Nanobody substitutions against an ASCH domain-containing protein

The target is an ASCH domain-containing protein from Enterobacteriaceae.

Target sequence: MSDLKSYWQDKYPSAFCWSFGDSPELADELAALVVAGKKRGTCGSLASYQQELLPVTPGAYHIVLDGKGKAVCVIRTLALRLIRFNEMNAELAALEGEGDLSLAYWQSAHQAFFEREGTWAPDMELVYEEFAVIEVA

Starting nanobody, numbered sequentially along its chain: QLQLVESGGGLVQAGGSMRLSCAASGSIADYVMGWHRQAPGKQRELVAAISNGRINYDDSVKGRFTISRDNTKNTVYLQMNSLKVEDTAVYYCARQPRRYSSKFYWGQGTQVTVSS

The predicted pose of the binder on its target:
Amino acid sequence: MSDLKSYWQDKYPSAFCWSFGDSPELADELAALVVAGKKRGTCGSLASYQQELLPVTPGAYHIVLDGKGKAVCVIRTLALRLIRFNEMNAELAALEGEGDLSLAYWQSAHQAFFEREGTWAPDMELVYEEFAVIEVA
Amino acid sequence: QLQLVESGGGLVQAGGSMRLSCAASGSIADYVMGWHRQAPGKQRELVAAISNGRINYDDSVKGRFTISRDNTKNTVYLQMNSLKVEDTAVYYCARQPRRYSSKFYWGQGTQVTVSS
Repeated sequence: MSDLKSYWQDKYPSAFCWSFGDSPELADELAALVVAGKKRGTCGSLASYQQELLPVTPGAYHIVLDGKGKAVCVIRTLALRLIRFNEMNAELAALEGEGDLSLAYWQSAHQAFFEREGTWAPDMELVYEEFAVIEVA
Repeated sequence: QLQLVESGGGLVQAGGSMRLSCAASGSIADYVMGWHRQAPGKQRELVAAISNGRINYDDSVKGRFTISRDNTKNTVYLQMNSLKVEDTAVYYCARQPRRYSSKFYWGQGTQVTVSS
């Protein structure tokens, strides 16, 4: 049991634990970007958001896990917005902190992600989340 | 891969009680777990969800159903009281693996039949 995970669960009793990405390797990479201060945004398809058992809302706390299930930081959701994939802009793409921060990189990486998920369409609706880092390990 | 196995279903008279169990082959402690149900000819609907510190119920079951979990046994429970014929359905356990994921882990389901 991680003492830090338990400590944060007690400190933020409504938070639940989760990892970014769809693999342990991607979870490690994305969590590191959050801890390094490079990643302050994330998104998913509207379809997946609508299926969440306990949907995220602004003000919610989350305990971020790396690909091994270790807690690495606490984040707080600041904003959610609806945006289409083909309407993504350079500012929001850069906020996700990936690659060279370009829109082109974001488009390529996220098209691949949504294709793996089975939700891809060029005009698909996304829920884009902006968040703040509250604590780091 | 995570396996979820529901049990505890069966036939019960209206007004009665029943407790469902969902045994997981791996840890549930850090995840959102849920119970869904599907009546014949209807879409699967969320009944209750539980995480660390949060519980949510569909309005149709509030006050009658209680979701709980035992993390040391990797088991989620649904206590169902004051059962109605309308509660008749196959009940499924689910684990959401990540936020913004459309690919939940599902059990095979357990039938609950409420007779008048």

All structures and binding effects described here are computed predictions rather than measurements.

The first step changes nanobody Ser101 to Arg in CDR3, and the variant is predicted to bind worse. Serine only grazes target Ser48 and Glu117, and with arginine the nanobody can no longer be placed reliably on the target. A long, charged side chain may be hard to fit here. The starting design remains the baseline, the best design so far, on which the next substitution is made.

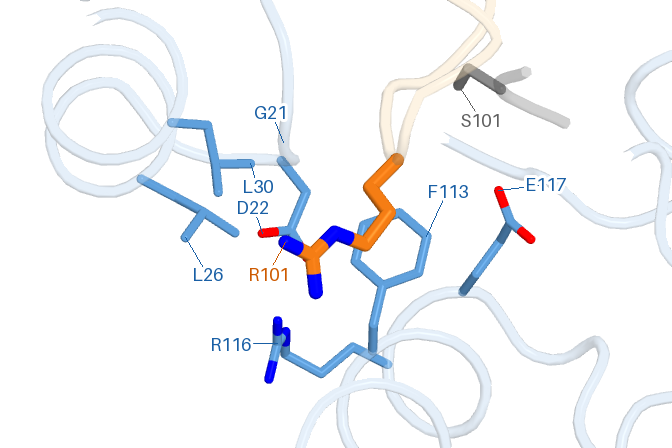
Ser101 to Arg, overlaid on the earlier design's pose near target Phe113, Arg116 and Glu117, with the old side chain gray, the new one orange and target residues blue. The close-ups each come from a single predicted structure, whose polar contacts are dashed; the text follows the consensus of the predictions, so the two can differ.

With Tyr31 to Arg in CDR1, the nanobody is predicted to bind better. Neither residue makes a lasting contact with the target, so the benefit is probably indirect. Nanobody Val32, Gln96 and Arg98 now rest against target Trp18, while Arg98 leaves target Gly21. Closer packing around the tryptophan ring may contribute. Arg31 joins the baseline.

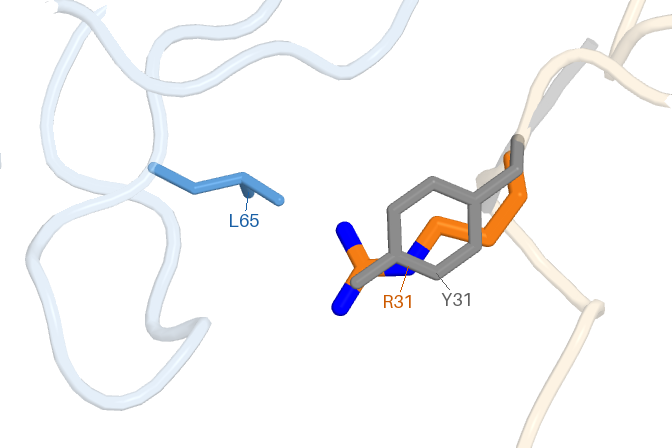
Tyr31 to Arg, shown with target Leu65.

Changing Arg98 to Lys in CDR3 gives a design predicted to bind worse. Arginine lies against target Trp18 and Asp22 and forms a salt bridge with Glu117. Lysine keeps the positive charge but instead hydrogen-bonds to the backbone of target Gly21, and nanobody Val32 also loses contact with target Trp18. Equal charge apparently does not make these side chains interchangeable, and the baseline is unchanged.

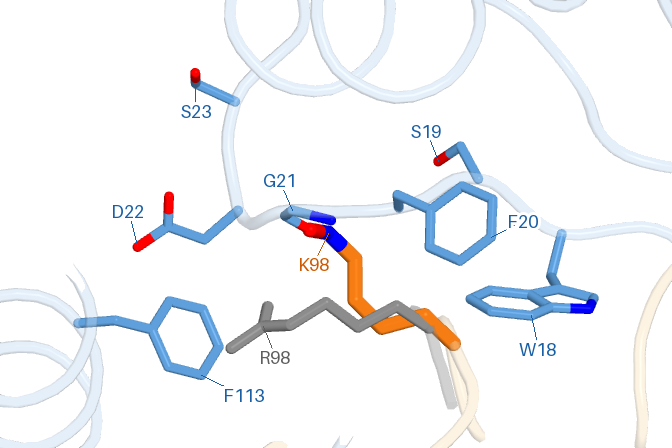
Arg98 to Lys, with target Trp18, Gly21 and Asp22.

Tyr100 to Phe, also in CDR3, is predicted to bind worse. Either ring sits against target Cys43, Gly44, Tyr49 and Val127, and the backbone hydrogen bond to target Glu52 survives. Removing the hydroxyl, however, eliminates the hydrogen bond to target Glu129, and contact with target Val56 is lost too. The site seems to favor a ring that can also donate a hydrogen bond to the carboxylate. Tyr100 stays.

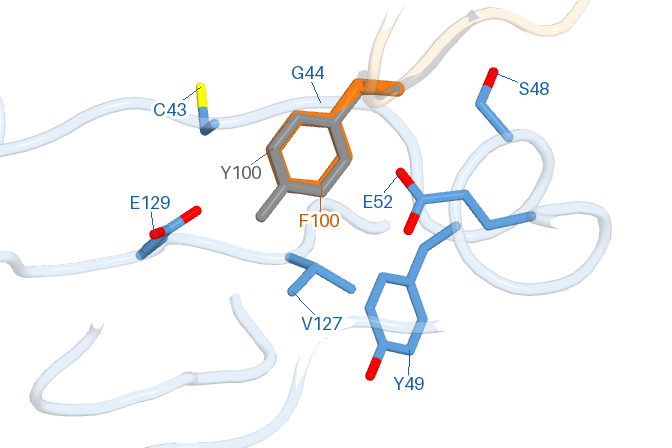
Tyr100 to Phe, among target Gly44, Tyr49, Val127 and Glu129.

The next step combines Gly53 to Ile in CDR2 with Arg98 to Lys and Tyr100 to Phe, and the result is predicted to bind far worse. Glycine had lightly touched target Pro13, Ser14 and Ala15, but the variant yields no dependable complex to compare. Both CDR3 substitutions were unfavorable alone, so the loss cannot be assigned to isoleucine. None is kept.

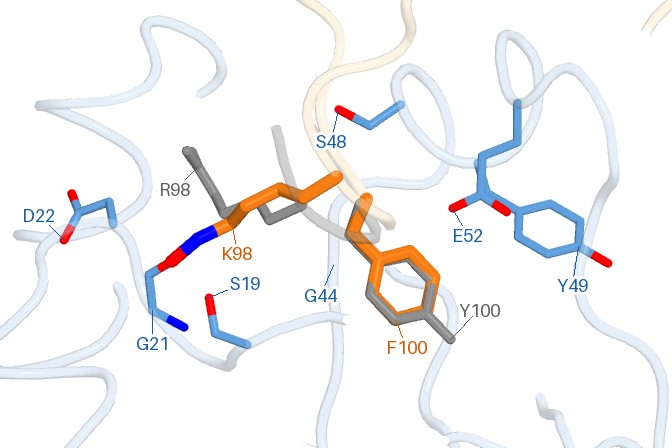
Tyr100 to Phe and Arg98 to Lys, with target Gly21, Asp22, Tyr49 and Glu52.

After Ser51 to Leu in CDR2, the nanobody is predicted to bind worse. Leucine contacts target Phe16 just as serine does, and nanobody Val32 gains contact with the same ring. A hydrophobic side chain beside phenylalanine looks reasonable, and the contacts do not explain the decline. The baseline keeps Ser51.

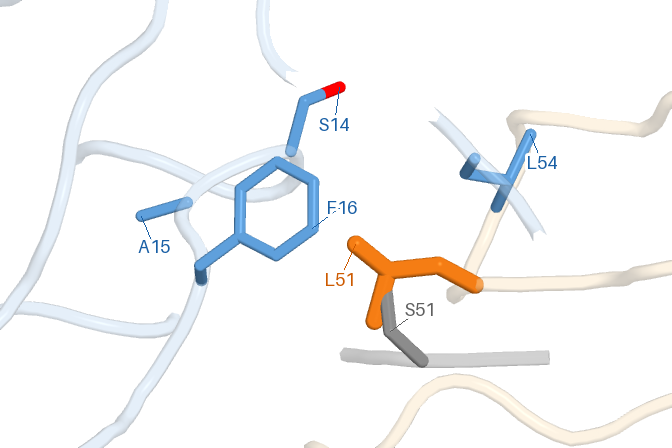
Ser51 to Leu, with target Ser14, Phe16 and Leu54.

A design carrying Asn52 to Tyr in CDR2, together with Ser102 to Leu and Phe104 to Leu in CDR3, is predicted to bind better. Where asparagine only brushed target Gln9, tyrosine lies against it and hydrogen-bonds to target Asp10. Leu102 keeps serine's contact with target Ser48 and extends to Ala47, Glu117 and Thr119. Leu104, in contrast, largely withdraws from target Gln51 and Leu53.

Other contacts shift as well. Nanobody Gly53 and Arg54 gain hydrogen bonds to the backbones of target Pro13 and Pro55, respectively, and nanobody Arg99 meets target Glu52, while nanobody Val32, Gln96 and Arg98 leave target Trp18. The wider reach of Tyr52 and Leu102 plausibly outweighs the losses, although this step cannot separate the contributions. All three substitutions enter the baseline.

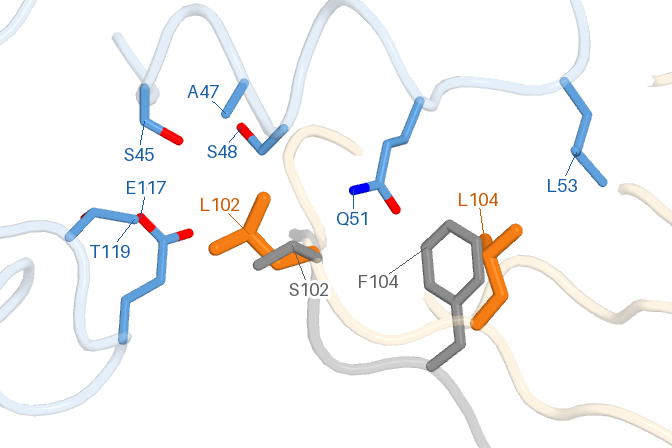
Ser102 to Leu and Phe104 to Leu, with target Ala47, Ser48, Gln51, Leu53, Glu117 and Thr119.

When Asp30 to Leu in CDR1 accompanies Tyr100 to Val and Leu102 to Tyr, the nanobody is predicted to bind far worse. No trustworthy binding arrangement emerges. Leucine cannot reproduce the salt bridge from Asp30 to target Lys5, and valine lacks both the ring of Tyr100 and its hydroxyl for target Glu129. Either loss could matter, as could the bulk at position 102. The baseline stands.

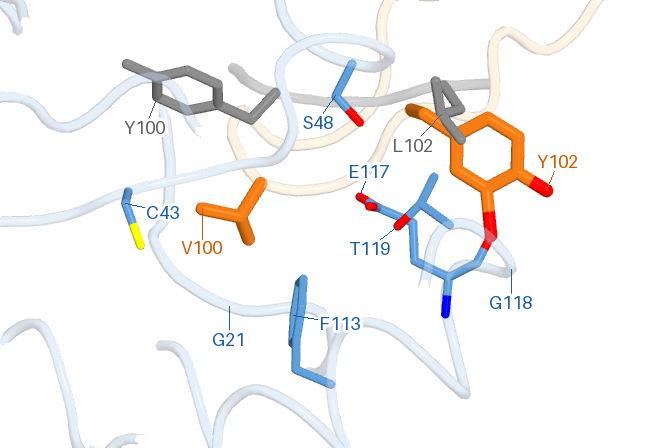
Tyr100 to Val and Leu102 to Tyr, with target Cys43, Ser48, Glu117 and Thr119.

Made alone, Leu102 to Tyr is predicted to bind worse. Tyrosine still touches target Glu117 and Thr119, and its backbone hydrogen-bonds to target Gln51, but it gives up target Ala47 and Ser48. Nanobody Arg99 also loses its salt bridge with target Glu52, and Arg54 its hydrogen bond to target Pro55. Leucine may fit against this target helix more easily than a larger, flat ring, and it is retained.

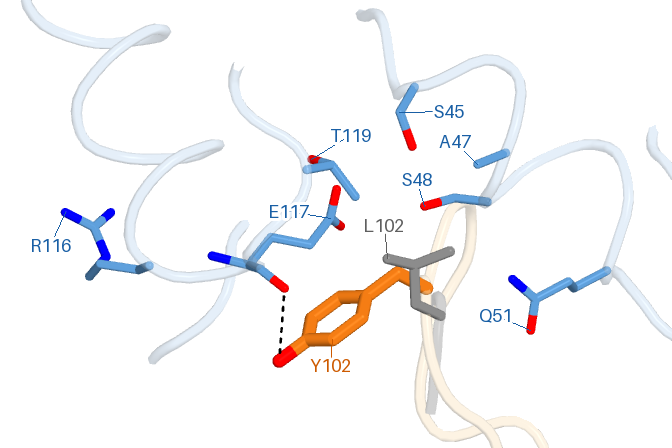
Leu102 to Tyr, with target Ala47, Ser48, Gln51, Glu117 and Thr119.

Arg98 to Gly yields a nanobody predicted to bind better. In the current baseline, arginine rests only on target Asp22 and no longer has its salt bridge to Glu117. Glycine merely skims target Trp18, while nanobody Arg54 gains contact with target Leu54. Lysine was unfavorable when arginine had more to contribute; now, shedding the side chain may cost little and let CDR3 bend more comfortably. Gly98 is carried forward.

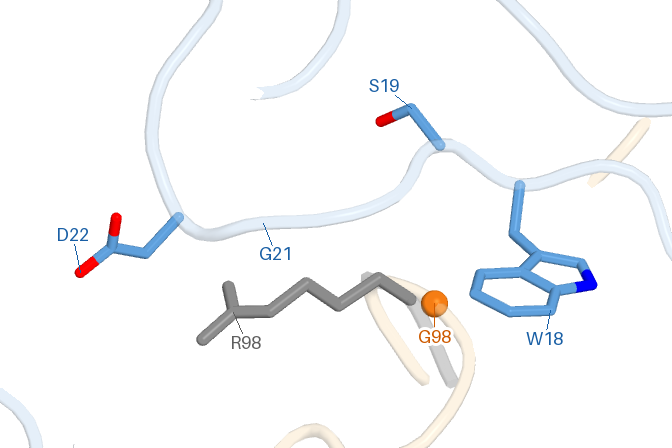
Arg98 to Gly, with target Trp18, Ser19, Gly21 and Asp22.

The variant with Gly53 to Lys in CDR2 is predicted to bind worse. Glycine makes a backbone-to-backbone hydrogen bond with target Pro13, whereas lysine hardly reaches that residue. Nanobody Val32 also loses target Phe16, and Arg54 loses target Ser14. A side chain here probably hinders the close approach or backbone shape that glycine allows, so Gly53 stays.

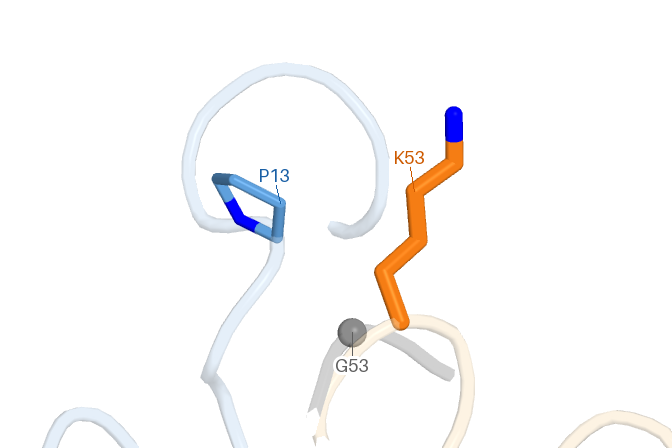
Gly53 to Lys, beside target Pro13.

Together, Ile50 to Leu and Tyr52 to Leu in CDR2 and Arg99 to His in CDR3 give a design predicted to bind far worse. Position 50 remains in marginal contact with target Leu54. Leu52 keeps target Gln9 but loses Pro13 and the hydrogen bond to Asp10. His99 is well surrounded and hydrogen-bonds to target Glu52 and His62, yet it lacks arginine's salt bridges to target Glu52 and Glu129. A mostly neutral histidine is likely a poor partner for these acids, though its effect is not isolated. The set is discarded.

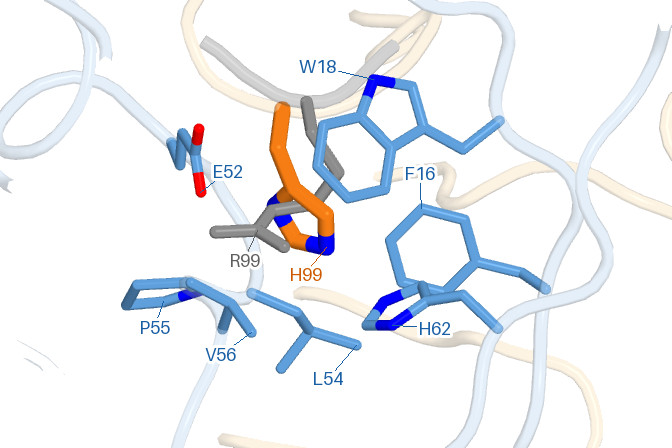
Arg99 to His, among target Phe16, Trp18, Glu52, Val56 and His62.

Ala29 to Asn, Gly53 to Glu and Tyr100 to Pro alter each CDR, and the nanobody is predicted to bind far worse. Asn29, like alanine, scarcely meets target Gln9. Glu53 loses the backbone bond to target Pro13, as lysine did. Pro100 touches target Cys43 and Gly44 but forfeits packing with Tyr49 and Val127 and the hydrogen bonds to Glu52 and Glu129. Proline has neither a backbone NH nor a hydroxyl to donate, which may explain part of the decline. The baseline is unchanged.

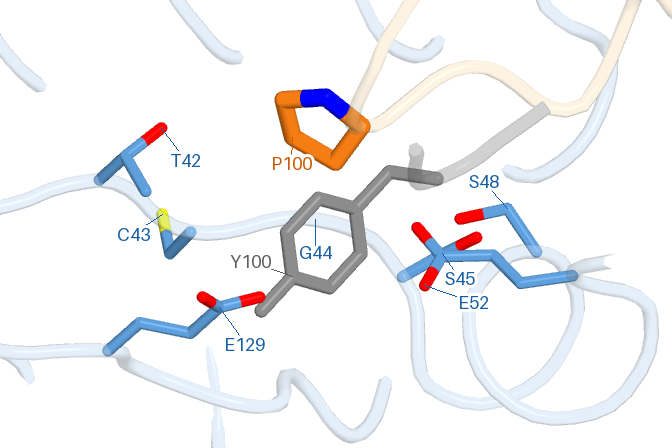
Tyr100 to Pro, with target Cys43, Gly44, Glu52 and Glu129.

With Asn56 to Gly in CDR2, the design is predicted to bind about as well as the baseline. Asparagine has only glancing contact with target Leu54 and Pro55, and glycine still brushes Leu54. This peripheral side chain appears to contribute little. The baseline keeps Asn56.

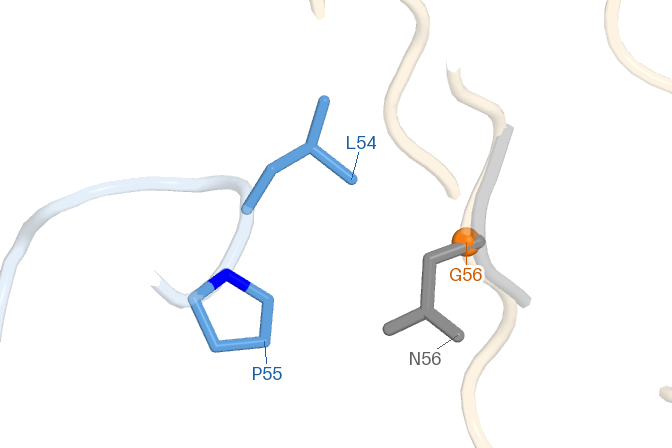
Asn56 to Gly, with target Leu54 and Pro55.

The combination of Ala49 to Phe and Arg54 to Lys in CDR2 with Arg99 to Ser is predicted to bind far worse. Its position on the target is too uncertain to interpret, leaving only the old contacts as clues. Ala49 sits against target Leu53 and Leu54, where phenylalanine might be crowded. Lysine may not reproduce the hydrogen bond from Arg54 to target Pro55, and serine cannot replace the salt bridges of Arg99. None is adopted.

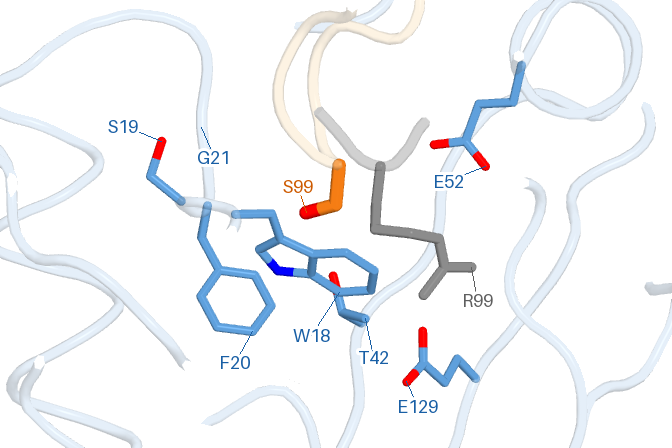
Arg99 to Ser, with target Trp18, Glu52 and Glu129.

A step joining Tyr52 to Asn, Arg54 to Ser and Ser101 to Phe produces a variant predicted to bind worse. The shorter CDR2 residues retain only faint contacts, losing the hydrogen bonds to target Asp10 and Pro55. Phe101 finds new contacts with target Gly21 and Asp22, while nanobody Leu102 loses target Thr119. The new ring apparently fails to offset the looser fit of CDR2, and the baseline stands.

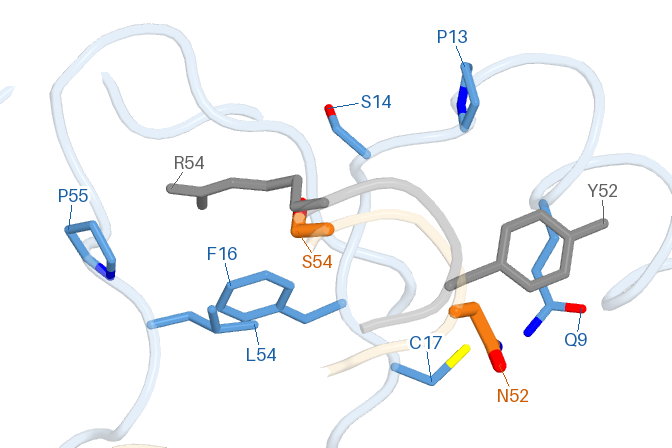
Arg54 to Ser and Tyr52 to Asn, with target Gln9, Pro13, Ser14, Phe16 and Pro55.

Tyr52 to Pro is predicted to bind worse. Proline only skirts target Gln9, Pro13 and Ala15 and offers no hydrogen bond to Asp10. Nanobody Arg54 and Leu102 also lose target Ser14 and Thr119, respectively. This single substitution supports a role for the tyrosine side chain, although proline may also distort the loop. Tyr52 stays.

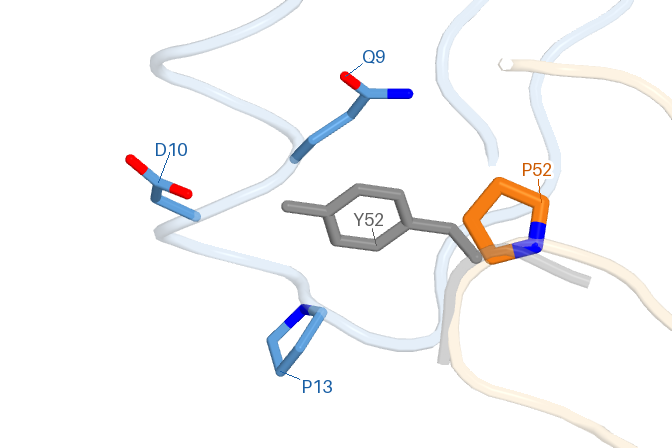
Tyr52 to Pro, with target Gln9, Asp10 and Pro13.

With Gln96 to Met, Tyr100 to Met and Ser101 to Tyr, all in CDR3, the nanobody is predicted to bind far worse. It adopts no convincing orientation on the target. Methionine cannot supply the side-chain hydrogen bonds that Gln96 makes to the backbone of target Leu53 and Tyr100 makes to target Glu129. Bulk at position 101 may add to the cost. These substitutions are dropped.

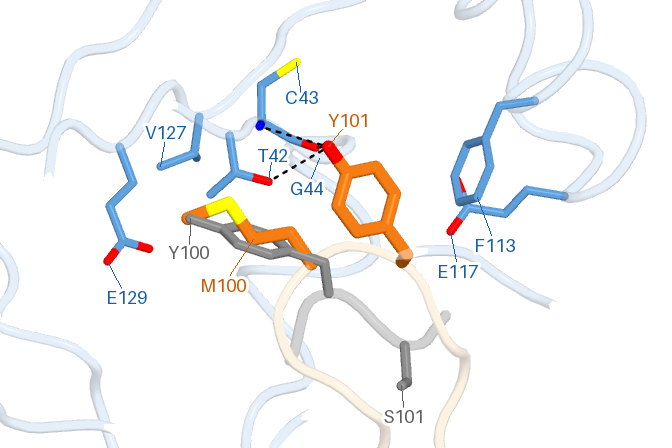
Tyr100 to Met and Ser101 to Tyr, with target Gly44, Phe113, Glu117, Val127 and Glu129.

The best design overall carries Tyr31 to Arg, Asn52 to Tyr, Arg98 to Gly, Ser102 to Leu and Phe104 to Leu, and is predicted to bind far better than the starting nanobody, with a confidently modelled interface.

Final sequence: QLQLVESGGGLVQAGGSMRLSCAASGSIADRVMGWHRQAPGKQRELVAAISYGRINYDDSVKGRFTISRDNTKNTVYLQMNSLKVEDTAVYYCARQPGRYSLKLYWGQGTQVTVSS

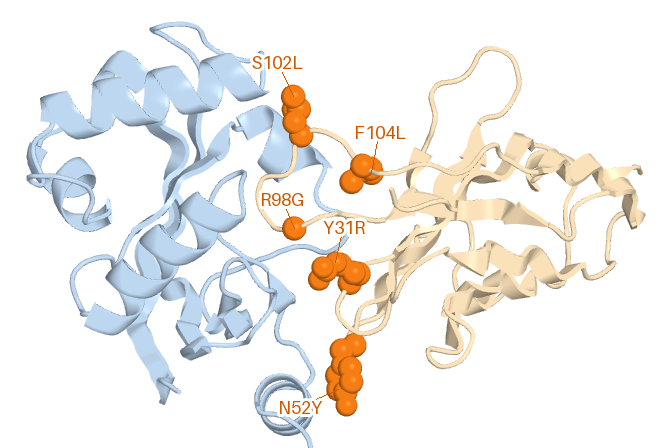
The final complex, with the target pale blue, the nanobody pale orange and side chains that differ from the start as orange spheres.

Against this target, the predictions favor a CDR3 that satisfies the acidic target residues Glu52 and Glu129. Nanobody position 100 is best served by tyrosine, whose ring meets target Tyr49 and Val127 while its hydroxyl reaches Glu129. Position 99 appears to need arginine's length and charge, though it was changed only in combinations. Leucine at 102 covers target Ala47, Ser48, Glu117 and Thr119. Nanobody Val32, Ala49 and framework Leu46 provide aliphatic packing around target Leu53, with Gln96 bonding to its backbone.

In CDR2, the predictions favor tyrosine at 52 for target Gln9 and Asp10, glycine at 53 for the backbone of target Pro13 and, less certainly, arginine at 54 for that of target Pro55. In CDR1, Asp30 pairs with target Lys5. Nanobody Arg31 and Gly98 are preferred despite making little or no direct contact. The predictions discourage removing the hydroxyl or ring at 100, adding a side chain at 53, and placing leucine at 51, proline at 52 or tyrosine at 102. Every design with a large residue at 101 or without the arginine at 99 is also predicted to bind worse.